# Varying a nanobody against a DUF393 protein

The target is a DUF393 domain-containing protein from Alphaproteobacteria: MKKVFYDGNCPICKREIEVYKKLNQNKSIRWYNIYNNNKALKIINKSREECLKAFHVIDKNIIYKETDAFFILWKDIKYFRILYYLFNFKIIKFFLNFIYKIYANYRYNKLYKNK

The starting nanobody, numbered sequentially like the target: QVQLQESGGGLVAAGGSLRLSCAASGNTSNIDTMGWYRQAPGKERELVASITRRGSINYADSVKGRFTISRDNAKNTVYLAMASLKPEDTAVYYCAAITAAGRYYGTGYRIEYIYWGQGTQVTVSS

The two are predicted to dock like this:
Amino acid sequence: MKKVFYDGNCPICKREIEVYKKLNQNKSIRWYNIYNNNKALKIINKSREECLKAFHVIDKNIIYKETDAFFILWKDIKYFRILYYLFNFKIIKFFLNFIYKIYANYRYNKLYKNK
Amino acid sequence: QVQLQESGGGLVAAGGSLRLSCAASGNTSNIDTMGWYRQAPGKERELVASITRRGSINYADSVKGRFTISRDNAKNTVYLAMASLKPEDTAVYYCAAITAAGRYYGTGYRIEYIYWGQGTQVTVSS
């Protein structure tokens, strides 16, 4: 069973997850909004900060984060699985993850740093 | 590459105590977090308690003050002392170990693997 952990307080993240839910072709996926949800944080056993800073997916006893988490999810999402097969190469994911980390740090600081 | 062997489950009356233990073997040098999860019938597997190599502890709210987790890093063994047991604590208890995965190249970089024990039944009679 695949478990997806997302920030439901982030407008862009929430909209993205809603699209994924509509196109999802794997009924075994469980979707956990981690914002103000200690129960979800206990399932993944990670801090609130870790989960707000990065997207996480658990699949087959592996915890994926950041770009790897998106790619493992996209395998089960209609239309998005094409992105998996086109771009799921070590070098490409390495550079995409640098870009993701810059964006994710900016997003986290904008939403949560002044709190 | 990590094997987990659990012991200590069983049947106990409400208000009683049990002590679970779980020994890790194999490639244990990368184990950062060990802990206990439980799964009751019809429910998802949930964290009970975890402890990191450095001693940082995380408990489920439902067990705080009743359960105590401890760890022997030399033996790669984690213990769960369960006191004041309630029928609601009835579940299969699974030992878990999480490795701090390697560097970011291919599948081995910044990937965390979760290893599970076979599970041990804890039944608390009312």

Every structure and effect described here is a computed prediction, and none comes from measurement.

## CDR2 and the CDR3 strand

Consider Asn58Asp + Tyr109Thr + Ile111Ser + Ile114Leu, which greatly worsens predicted binding. In the starting binder, Asn58 hydrogen-bonds to target Lys42 and Asn45, Ile111 rests against target Ile62, and Ile114 lies along target Asn61 and Ile63. The variant cannot be placed reliably, so no single mutation can be blamed.

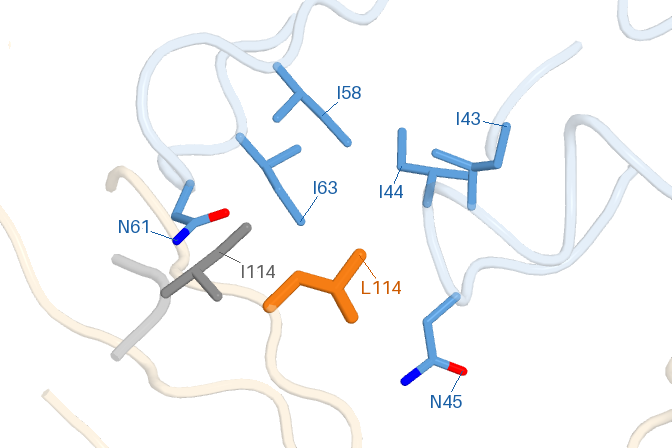
Ile114Leu near target Asn61 and Ile63, with the old side chain gray, the new one orange and target residues blue. Dashes in these pictures mark polar contacts in a single prediction; a bond that most other predictions lack is treated as absent in the text.

I'd call Ser50Asn + Tyr59Leu + Gly106Ser + Tyr109Lys a heavy loser for predicted binding. Ser50 and the Tyr59 backbone hydrogen-bond to target Asn45 and Lys42, respectively, while Gly106 and Tyr109 contribute little contact. No dependable pose emerges, possibly because the CDR2 bonds are disturbed.

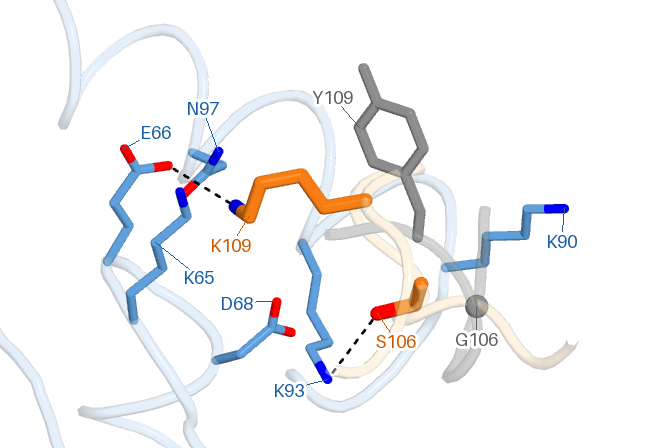
Tyr109Lys + Gly106Ser, with target Asp68, Lys90 and Lys93.

Next is Asn58Trp + Ile111Leu + Glu112Met + Ile114Gln. Predicted verdict: a large loss. Glu112 forms a salt bridge with target Lys46 and pairs its backbone with target Ile63. Methionine cannot supply that charge, and tryptophan is a bulky substitute for Asn58, which may explain why the model finds no convincing placement.

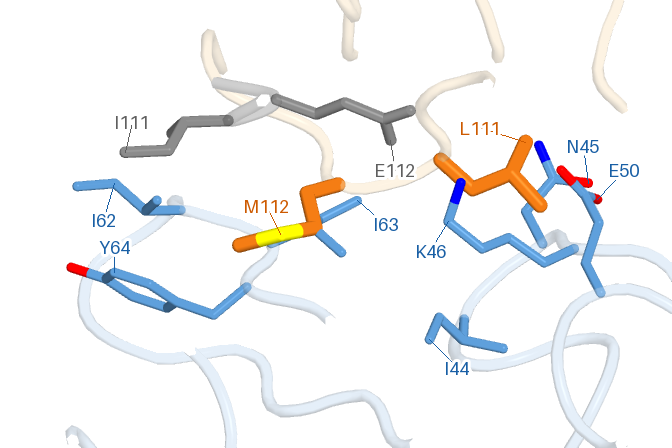
Glu112Met + Ile111Leu overlaid on the earlier pose, near target Lys46, Ile62 and Ile63.

## Along CDR3

Predicted binding with Ile31Leu + Ala100Lys + Tyr105Gly + Tyr113Thr worsens sharply, and the pose becomes uncertain. Of these positions, only Tyr113 has a steady contact, against target Ile62. The contacts alone say little about so large a drop.

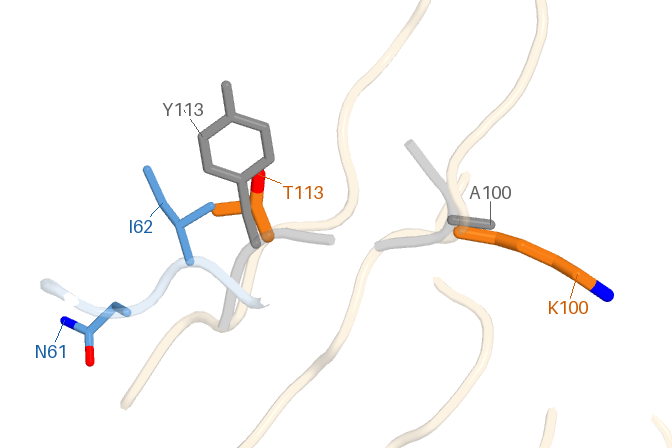
Tyr113Thr + Ala100Lys overlaid on the earlier pose, with target Asn61 and Ile62.

As for Ala100Lys + Arg103Glu + Thr107Arg + Tyr113Thr, the binder is predicted to bind better, and this variant replaces the start as the current lead. Positions 100, 103 and 107 have no lasting target contact before or after, and Thr113 only grazes target Asn61 and Ile62, leaving the gain unexplained. Evidently Ala100Lys + Tyr113Thr, shared with the previous variant, is not ruinous in itself.

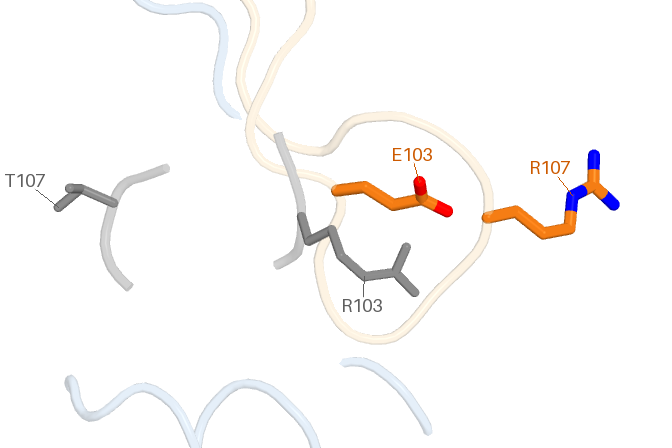
Thr107Arg + Arg103Glu, with the old binder overlaid on the new pose and no target residue close enough to draw.

With Thr113Tyr installed, the nanobody is expected to be an inferior binder. The restored ring lies against target Ile62, and binder Tyr109 gains contacts with target Phe94 and Asn97. Despite that added contact, this background favors threonine, which stays.

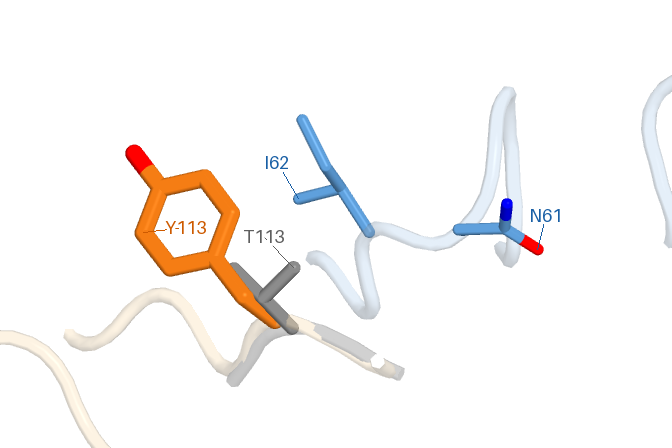
Thr113Tyr beside target Asn61 and Ile62.

Consider Glu103Arg, which leaves predicted binding about the same. Neither side chain holds a contact with the target, plausibly why reversing the charge matters so little. The current lead keeps Glu103.

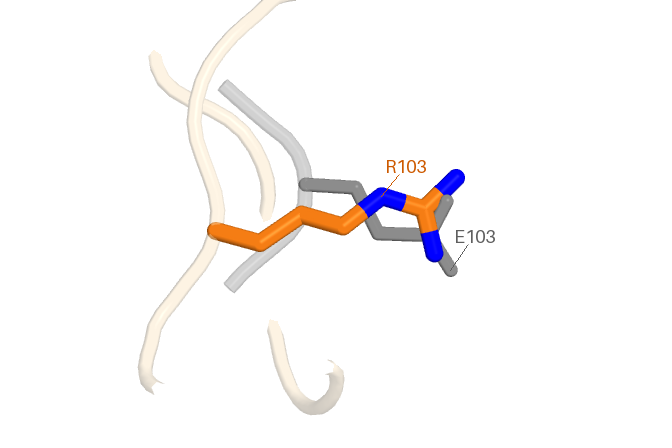
Glu103Arg, with no target residue close enough to draw.

I'd call Glu103Arg + Tyr104Ile + Ile111Gly + Thr113Tyr a big winner for predicted binding, and it becomes the current lead. The pose shifts. Where Tyr104 lay against target Lys90, Ile104 settles on target Ile62 and Tyr64, a good match for a branched hydrophobic side chain. Binder Tyr105 moves from target Phe94 to Tyr64, and binder Tyr109 meets target Tyr64 and Phe71.

Gly111 brushes target Ile62 and Ile63, Tyr113 again covers Ile62, and Arg103 makes no steady contact. Since neither reversion helped alone, Ile104, Gly111 or the combination probably lets the loop reseat.

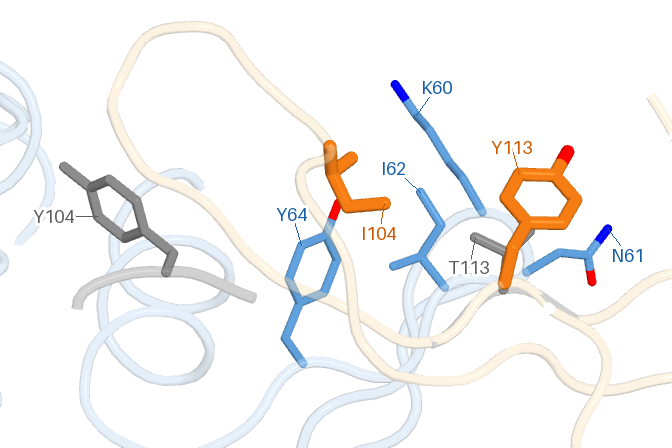
Tyr104Ile + Thr113Tyr near target Ile62 and Tyr64, with the old binder overlaid on the new pose.

## The contacts at target Asn45 and Asn61

Next is Ser50Thr + Asn58Ser + Tyr59Met + Ile114Lys. Predicted verdict: a large loss, with no trustworthy pose. The mutations touch both the CDR2 bonds to target Lys42 and Asn45 and the Ile114 contact with target Asn61 and Ile63. Ser58 may be too short, or Lys114 unwelcome on a lysine-rich target, but the effects cannot be separated.

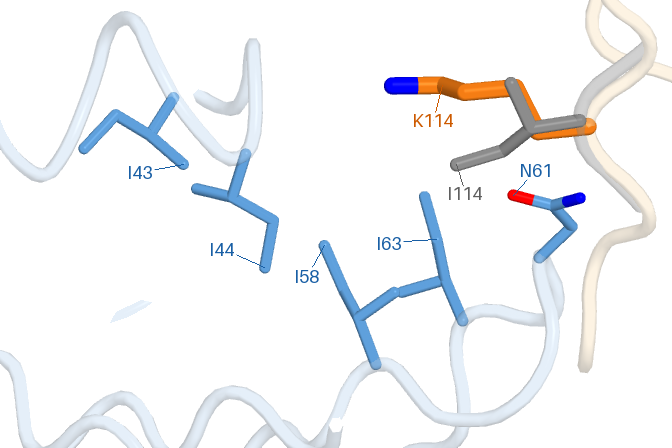
Ile114Lys overlaid on the earlier pose, near target Asn61 and Ile63.

## CDR3 around target Tyr64 and Lys93

Predicted binding with Tyr105Gly improves, and the mutation joins the current lead. Tyr105 leaned on target Tyr64 and hydrogen-bonded to it, whereas glycine has no steady contact. The contacts do not explain the gain, though glycine may ease strain in the loop. The same mutation appeared in an earlier losing variant, a reason not to judge mutations by their group.

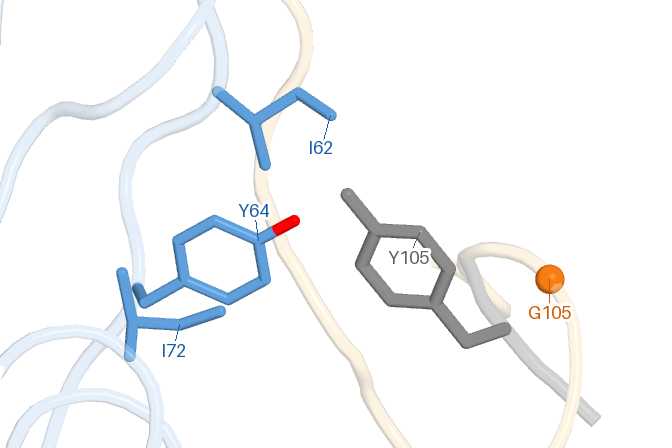
Tyr105Gly near target Ile62, Tyr64 and Ile72.

As for Asn58Asp + Arg107Asn + Tyr109Leu + Glu112Gln, the binder ends up binding worse in the model. Asp58 loses the hydrogen bonds to target Lys42 and Asn45, and Gln112 reduces the salt bridge with target Lys46 to a hydrogen bond. Leu109 keeps the hydrophobic contact with target Tyr64, Phe71 and Ile72 but loses the tyrosine's bond to target Asn88. Asn107 trades arginine's bonds to target Asn88 and Lys93 for bonds to Tyr64, Tyr84 and Asn88, which apparently do not compensate.

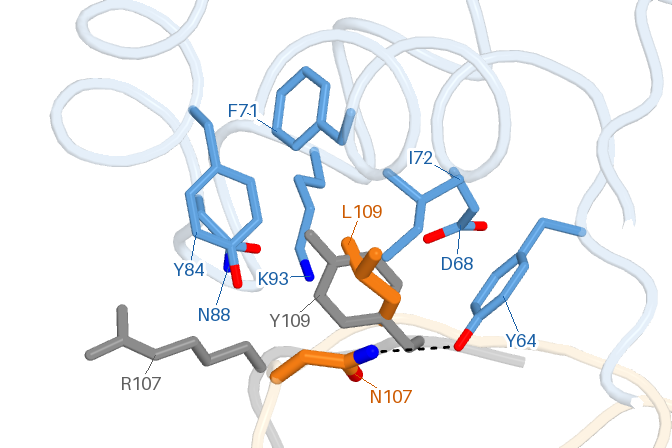
Tyr109Leu + Arg107Asn among target Tyr64, Phe71, Ile72, Tyr84, Asn88 and Lys93.

With Gly108Trp installed, the nanobody is predicted to be a far inferior binder, with no settled pose. Gly108 sits just within reach of target Asp68, Lys90 and Lys93. A large ring may not fit there, or the loop may need backbone angles that glycine adopts most easily.

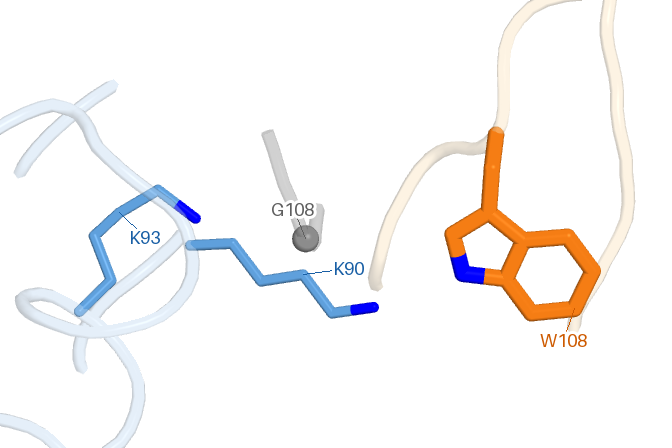
Gly108Trp overlaid on the earlier pose, near target Lys90 and Lys93.

Consider Ser50Asn + Ile104Tyr + Tyr109Glu + Tyr113Asn, which greatly worsens predicted binding. Asn50 loses the bond to target Asn45, Tyr104 loses target Tyr64, and Asn113 only skims target Ile62. Glu109 puts a charge against target Tyr64 and Ile72, likely a costly setting, and gives up Phe71 and Asn88. Farther away, framework Glu44 releases target Arg30 and Tyr32, and framework Leu47 leaves target Lys42.

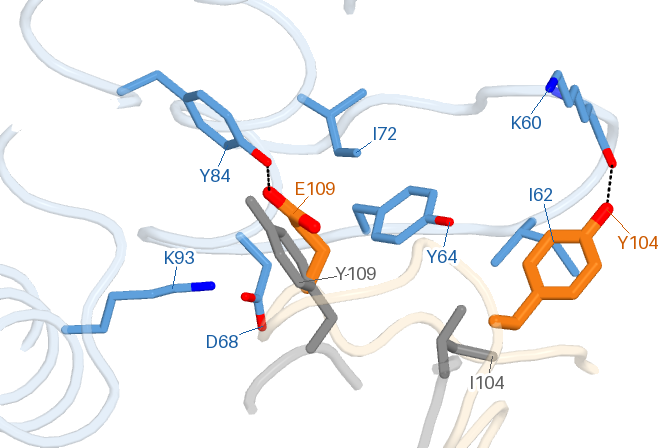
Tyr109Glu + Ile104Tyr, with target Ile62, Tyr64, Ile72 and Tyr84.

## The CDR3 strand and its approach

I'd call Ile98Leu + Gly111Asp + Tyr113Asn + Ile114Val a heavy loser for predicted binding. Ile98 only brushes target Asn45, but the others line target Asn61, Ile62 and Ile63. Charged and polar side chains may suit those isoleucines poorly, although without a credible pose this remains a guess.

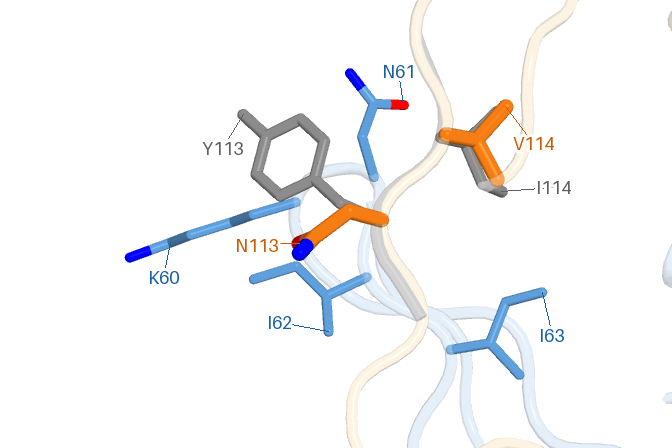
Ile114Val + Tyr113Asn overlaid on the earlier pose, beside target Asn61, Ile62 and Ile63.

Next is Gly108Asn. Predicted verdict: a loss. Asparagine lies against target Lys90 and makes a backbone hydrogen bond to target Lys93, but neighboring binder Arg107 loses its bonds to target Asn88 and Lys93. Together with the tryptophan result, this suggests that a side chain here disturbs the loop.

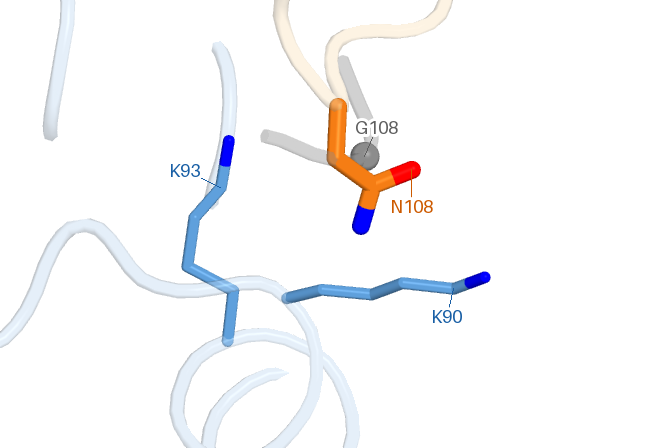
Gly108Asn beside target Lys90 and Lys93.

## What the target wants

The best design carries Ala100Lys + Tyr104Ile + Tyr105Gly + Thr107Arg + Ile111Gly and is predicted to bind far better than the start, with a confidently modelled interface: QVQLQESGGGLVAAGGSLRLSCAASGNTSNIDTMGWYRQAPGKERELVASITRRGSINYADSVKGRFTISRDNAKNTVYLAMASLKPEDTAVYYCAAITKAGRIGGRGYRGEYIYWGQGTQVTVSS

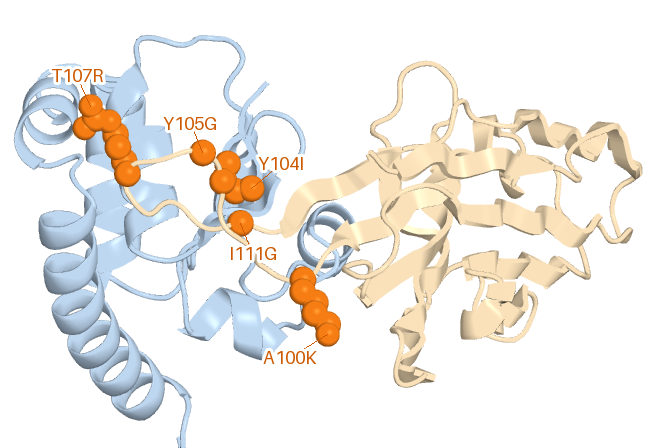
The final complex, with the target pale blue, the binder pale orange and side chains that differ from the start as orange spheres.

The predictions favor hydrophobic cover for target Ile62, Tyr64, Phe71 and Ile72, supplied by binder Ile104, Tyr109 and Tyr113. Tyr109 and Arg107 add hydrogen bonds to target Asn88. Binder Glu112 and Ile114 pair backbones with target Ile63 and Asn61, with Glu112 offering a negative charge to target Lys46.

They also favor keeping the small polar Ser50 and Asn58 at target Asn45, and the framework contacts of Glu44, Leu47 and Trp116, though none of these is tested alone. Glycine is preferred at binder positions 105 and 108 and accompanies the large gain at 111.

The predictions argue against side chains at 108 and, less directly, against charge on the hydrophobic patch or disturbing the CDR2 hydrogen bonds. Extra contact alone is no guarantee of better predicted binding.